# Nanobody mutations against a Nocardia DUF6301 family protein

The target is a DUF6301 family protein from Nocardia.

Target sequence: MRADVDGAARIARIAAEFTWTWTKADVPRFAMLADMGFIHDDAIGGVLLRPDLAFDSLCFVSDDARLLDRCGGAGESIVDFEVVVASSASGEDNSPPLPATLHREFSTRLTTELGARSTPVPGERAEADYWRREKVVISLLYRETAVYLEITNPRYQRFNEETARAGGGAPIPPT

Starting nanobody, numbered sequentially like the target: EVQLVESGGGVVQPGGSLRLSCVASRINYDPKFMAWYRQTPGNQRDWLATITLLGRTSYADSVKGRFTVSRDNAKNTVYLQMNSLRPEDTALYYCRDLLFDYWGQGTLVTVSS

Structure prediction before any mutation:
Amino acid sequence: MRADVDGAARIARIAAEFTWTWTKADVPRFAMLADMGFIHDDAIGGVLLRPDLAFDSLCFVSDDARLLDRCGGAGESIVDFEVVVASSASGEDNSPPLPATLHREFSTRLTTELGARSTPVPGERAEADYWRREKVVISLLYRETAVYLEITNPRYQRFNEETARAGGGAPIPPT
Amino acid sequence: EVQLVESGGGVVQPGGSLRLSCVASRINYDPKFMAWYRQTPGNQRDWLATITLLGRTSYADSVKGRFTVSRDNAKNTVYLQMNSLRPEDTALYYCRDLLFDYWGQGTLVTVSS
């Protein structure tokens, strides 16, 4: 099992304090403050970062200017950052479930760092905790074998929640 | 050891469609950041599409508008829907877990008139 609760909290604090524009310029600026290195792979669409965590992990940066234009974010292009902050996968075996105590540890630690979790809204994901700010949505997503720290454009977050309410399912990918 | 298994390849006429699937060999594997690649003889594997856990997708320009990646988290399966196929789409198609660098064995797609 690999986890970094303190690293997740550090990244979350930096995200909560960052002056978001959700343009491509945010990516190198946030990466510098959060001590994340670029992983250069010309073959992969999107941006991969090496997060500053106690284990070898990934941060995936999604961009979609067309989607954000439809969400009322003309001129924006960055959708979210998805950081793996815990993982049960080894290199050799099946991925055993993460212990439930780890979920509480992450939730408690981010609550200490960011304050109380936000009041639930219709259409938000199950098994997640949210800290909603004017310019950023910070969340923990709990999966059986991983914990993600998500740093999300509020326009996309609202679009997701509205879409989930209407269709009862996952967000529809842009075409 | 986890191994990804692609399926759904075959022979199709130009303009046809195929749907590829990628599933892990073990039931409790939870794919996170998944990608599709293709390879022709003597060349590097070319990236085609990526899908994140949250369903965000990205596409190479060469397939944008023709290929669609999707996932079914209940089945731990990732799909590549390929439409308007062309002879240059003939290749061995692979899925990859970006986080752990797992690769499948590939599934062959042949587009011939």

Every structure and outcome here is computed, and none rests on a binding measurement.

1. The first candidate, L99R/Y102R, is computed to be unfavorable. In the starting binder's CDR3, L99 lies against target S57, L58 and V84, while Y102 only grazes target G91. Arginine may suit the largely nonpolar patch at 99 poorly, but the candidate cannot be docked reliably. The starting design remains the current lead.

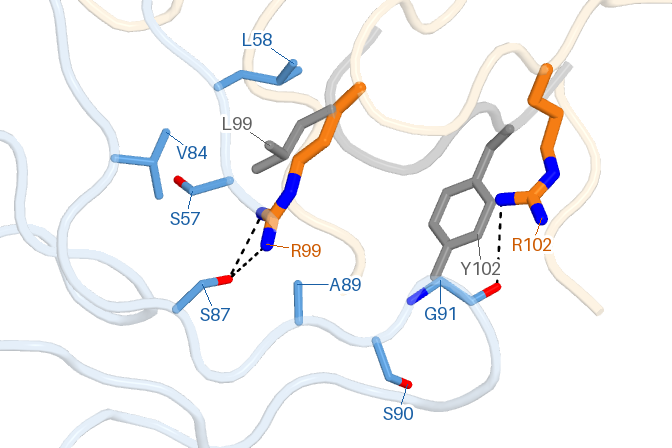
L99R/Y102R near target S57, L58, V84 and G91, with old side chains in gray, new ones in orange and target residues in blue. Here and below, any dashes link polar atoms that lie close in one sampled model; some don't hold up in repeat predictions, and the text doesn't count them.

2. For L53Y/R96N, the computed effect is unfavorable. Binder L53 in CDR2 rests against target R143 and Y148, and R96 in CDR3 sits at the edge of target D41. The mutant's placement is too uncertain to attribute the loss to either change.

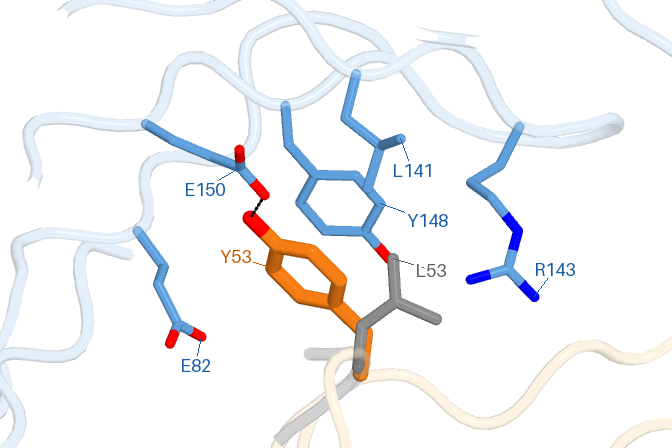
L53Y near target L141, R143 and Y148.

3. F33L/R56S is computed to be unfavorable, again without a dependable binding mode. Binder F33 in CDR1 covers target L58, F60, E82, V84 and Y148, and R56 in CDR2 forms a salt bridge with target D64. The smaller replacements plausibly give up both packing and charge pairing.

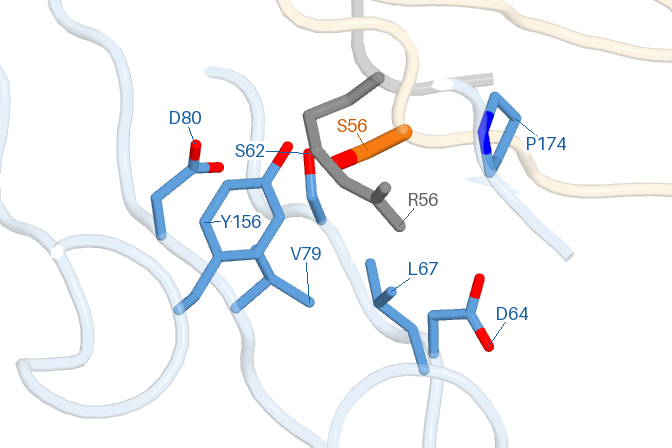
R56S near target S62, D64 and Y156.

4. The computation finds L53Y/L99Y strongly favorable, and it becomes the current lead. Binder Y53 keeps leucine's contacts and adds a hydrogen bond to target R143, while Y99 still covers target S57, L58 and V84. Elsewhere, binder Y37 and T50 gain hydrogen bonds to the target backbone at A43 and I44. Tyrosine's broad ring and polar tip may suit these mixed surfaces, though the mutations share the credit. The return of L53Y here casts suspicion on R96N in candidate 2.

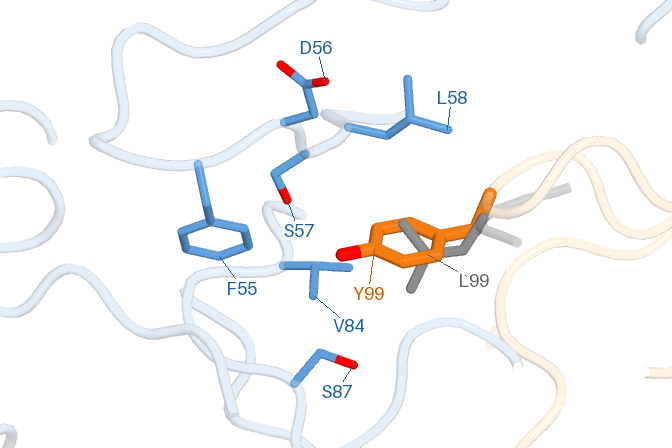
L99Y near target S57, L58 and V84.

5. D30E/P31F, in CDR1, is computed to be favorable and is carried forward. Binder E30 preserves aspartate's salt bridge with target R143 and hydrogen bond to T145, and F31, like the proline, makes no lasting contact. Binder V2 gains a backbone hydrogen bond with target G91. Replacing proline may let the loop settle differently, but the local contacts do not explain the gain.

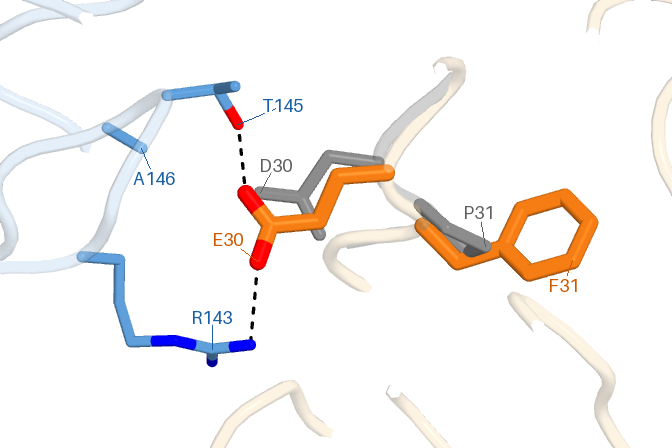
D30E/P31F near target R143, T145 and A146.

6. With K32R/L54Y, the computed change is unfavorable. In CDR1, R32 keeps lysine's hydrogen bond to target S87 and adds one to the T145 backbone, but leaves V84 and Y148. In CDR2, Y54 retains target R125 and reaches P171, giving up leucine's contacts with E82 and E150. The larger side chains may fit these sites less closely.

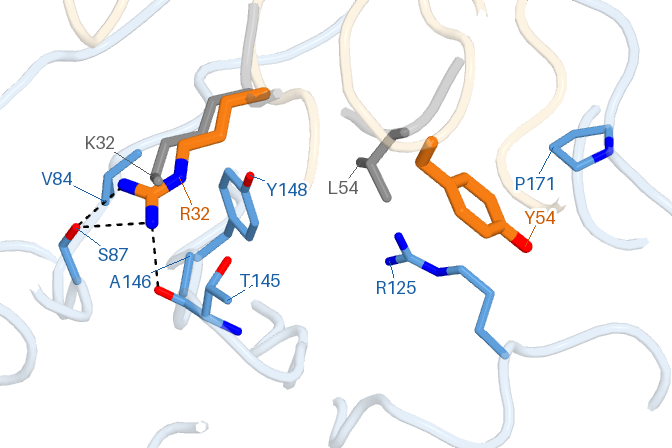
K32R/L54Y near target V84, S87, R125 and T145.

7. Y29W/R96G is computed to be strongly unfavorable. In the current lead, binder R96 forms a salt bridge with target D41, which glycine cannot supply. W29 in CDR1 meets target G91, where tyrosine only brushed S95, but binder K32 loses its hydrogen bond to target S87. The missing charge pair is a likely contributor.

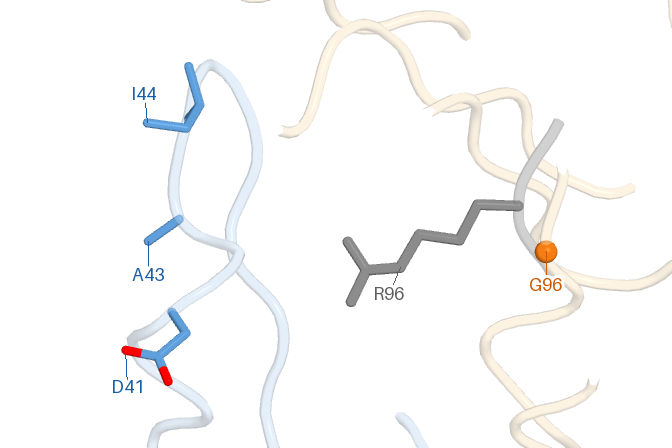
R96G near target D41, A43 and I44.

8. N28K/E30D/R56K is computed to be about neutral and is not retained. Binder K28 lies against target N94 as asparagine did, and D30 keeps the hydrogen bond to target T145 but loses the salt bridge with R143. K56 exchanges arginine's partner, target D64, for D80 and E82. Gains and losses may cancel.

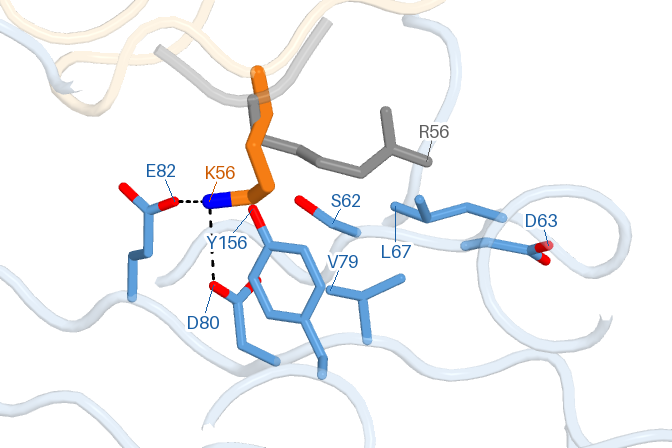
R56K near target V79, D80, E82 and Y156.

9. The CDR2 pair R56K/T57I gives a favorable computed result and becomes the current lead. Binder K56 again leaves target D64, now forming salt bridges with D80, E82 and E150. This acidic cluster seems to suit lysine's compact charged tip despite the like charge of target R125 nearby. Binder I57 adds nonpolar contact with target P171, where threonine only skimmed P174. Either mutation may contribute, and the gain survives the loss of binder E30's salt bridge with target R143.

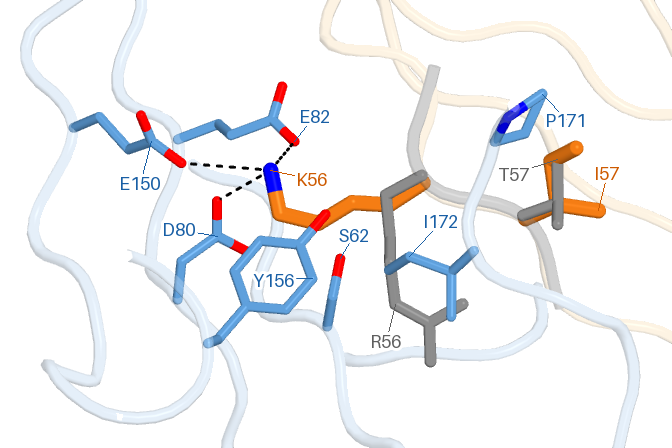
R56K/T57I near target D80, E82, E150 and P171.

10. R96M/F100Y, in CDR3, is computed to be markedly unfavorable. Binder Y100 covers target A89, S90 and G91 just as phenylalanine does. Methionine at 96 is long but uncharged, so the salt bridge with target D41 disappears, and binder Y37 also loses its hydrogen bond to target A43. These changes point more toward position 96, without isolating it.

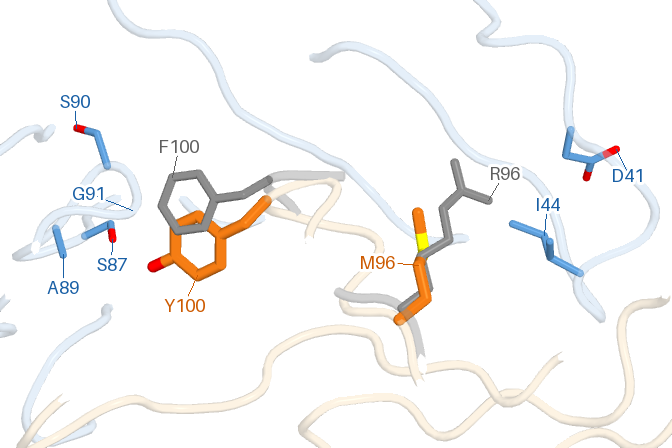
R96M/F100Y near target D41, A89, S90 and G91.

11. A large unfavorable effect is computed for L54V/R96V. Binder L54 nestles among target E82, R125, L141 and E150, which the shorter valine scarcely reaches. V96 again forfeits the pairing with target D41. Lost packing and lost charge probably both matter.

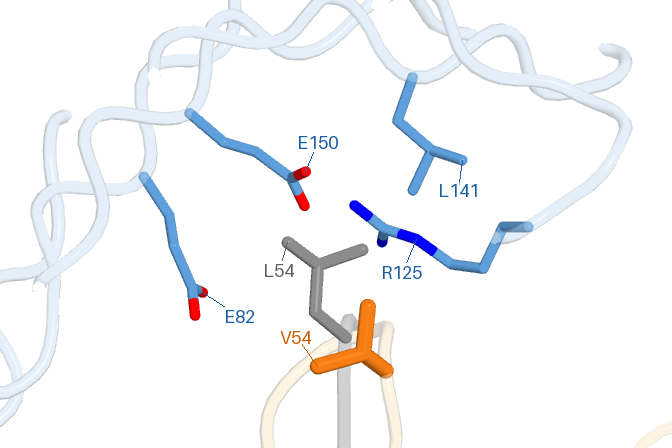
L54V near target E82, R125, L141 and E150.

12. Restoring starting residues with K56R/Y99L is computed to be strongly unfavorable. Binder R56 returns to target D64 and hydrogen-bonds to Y156, abandoning the acidic cluster. L99 keeps target S57 and L58 but no longer reaches V84. The result supports lysine and tyrosine as a pair, without separating their contributions.

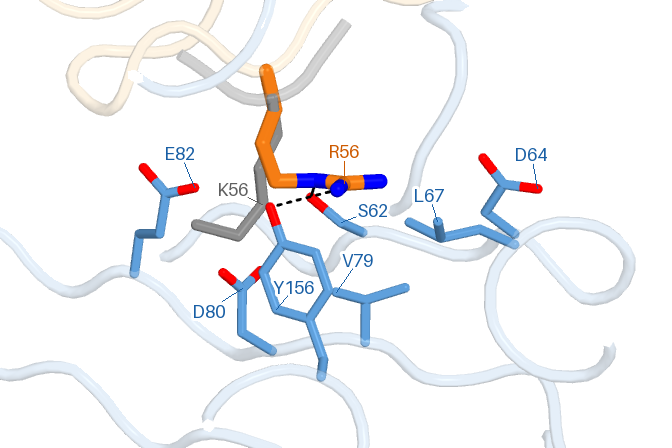
K56R near target D64, D80, E82 and Y156.

13. The CDR1 combination N28K/E30D/K32L is computed to be favorable and becomes the current lead. Position 28 moves from target N94 to a salt bridge with E144. Binder D30 keeps the hydrogen bond to target T145 and adds others to the backbone of E144 and T145, and one through its own backbone to Y148. L32 gives up lysine's contacts with target V84 and S87, while the binder's N-terminus gains backbone hydrogen bonds with target G91. Since N28K and E30D also appear in the neutral candidate 8, K32L may allow the loop to reseat, although the backgrounds differ too.

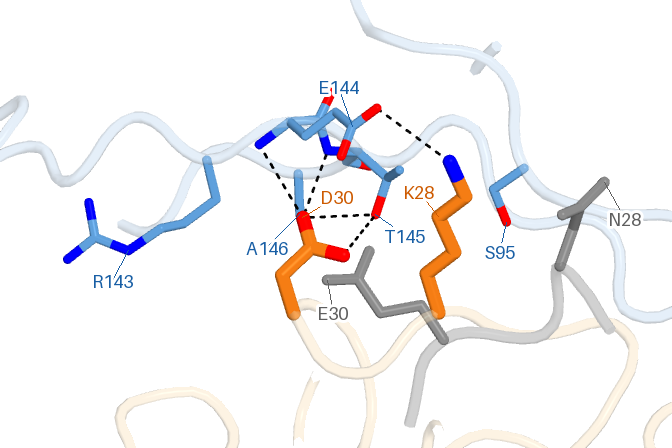
N28K/E30D near target R143, E144 and T145, with the old binder laid onto the new pose.

14. For T50N/F100L, the computed outcome is strongly unfavorable. In CDR2, N50 shifts threonine's hydrogen bond from the target backbone at I44 to G45. Binder L100 makes only glancing contact with target A89, S90 and G91, suggesting that this small-residue loop is better covered by a flat ring. Binder E1 and R26 also lose contacts along target G91 to D93.

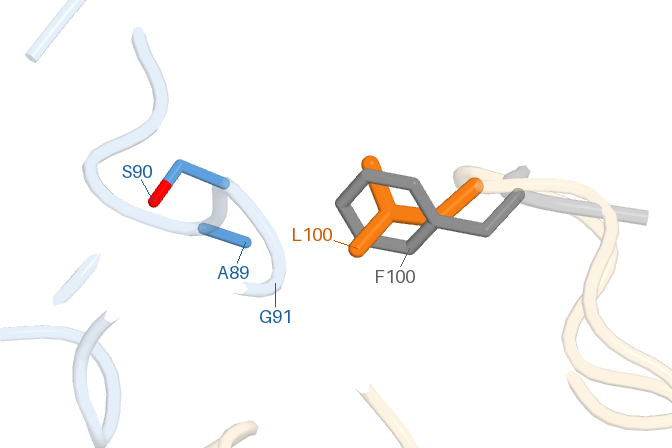
F100L near target A89, S90 and G91.

15. Y99F/F100Y, which moves a hydroxyl between CDR3 neighbors, is computed to be highly unfavorable. Binder F99 keeps target L58 but loses S57 and tyrosine's hydrogen bond to the D56 backbone. Y100 gains hydrogen bonds to the target backbone at A89 and S90 but lies less closely against those residues. The new bonds apparently fail to compensate, and CDR1 contacts also loosen.

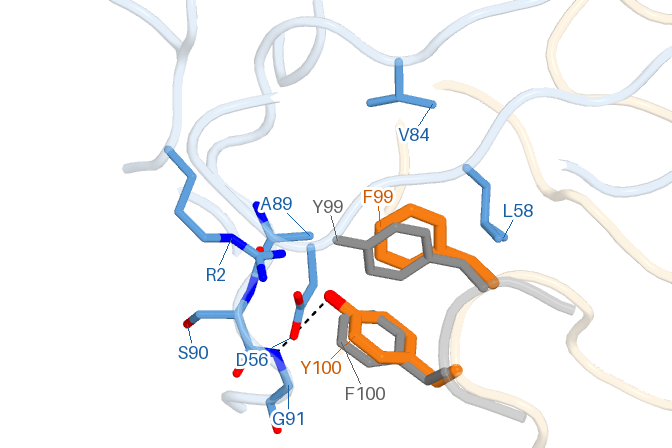
Y99F/F100Y near target D56, L58, A89 and S90.

16. S58D/R96L is computed to be strongly unfavorable, with no reliable placement on the target. Binder S58 in CDR2 only skirts target G45, so aspartate adds charge at the interface margin, while leucine at 96 cannot pair with target D41. The uncertain structure leaves their roles unresolved.

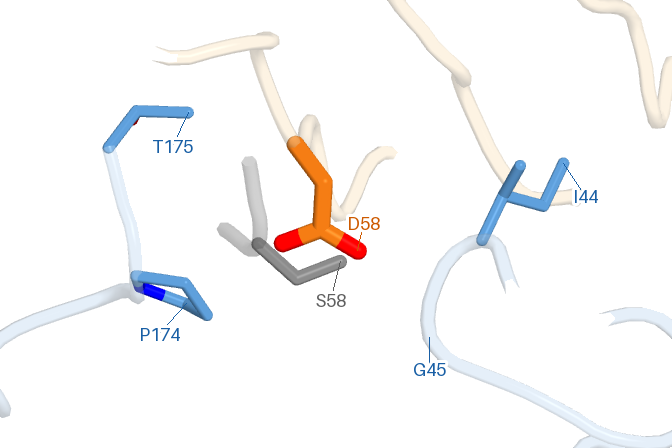
S58D near target I44 and G45.

The best design overall is candidate 13, which carries N28K/P31F/K32L/L53Y/R56K/T57I/L99Y and is computed to be far more favorable than the start, with a confidently modelled interface.

Final sequence: EVQLVESGGGVVQPGGSLRLSCVASRIKYDFLFMAWYRQTPGNQRDWLATITYLGKISYADSVKGRFTVSRDNAKNTVYLQMNSLRPEDTALYYCRDLYFDYWGQGTLVTVSS

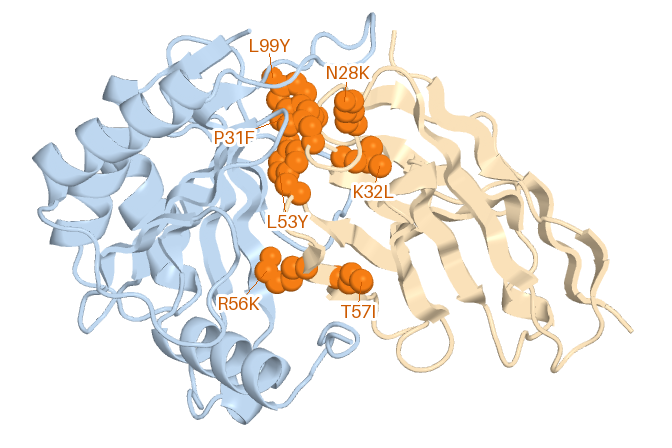
The final complex, with the target in pale blue, the binder in pale orange and side chains that differ from the start as orange spheres.

Against this target, the predictions favor aromatic and nonpolar packing bordered by well-placed charges. Binder F31, F33, Y53 and Y99 cover the strand surface around target L58, F60, V84 and Y148, with Y99 also hydrogen-bonding to the D56 backbone. Binder F100 lies along target A89 to G91, and L54 fits beside target R125 and L141. Framework Y37 and W47, with T50, hold the target loop from A43 to G45.

The favored charges are binder R96 facing target D41, K56 facing D80 and E82, and K28 facing E144, with binder D30 hydrogen-bonding to the loop around target T145. Every candidate that replaces R96 is predicted to fare worse, although each carries another mutation. With the same caveat, the predictions discourage shrinking binder F33, replacing L54 with valine or tyrosine, replacing F100 with leucine or tyrosine, and exchanging Y99 for a residue without its hydroxyl.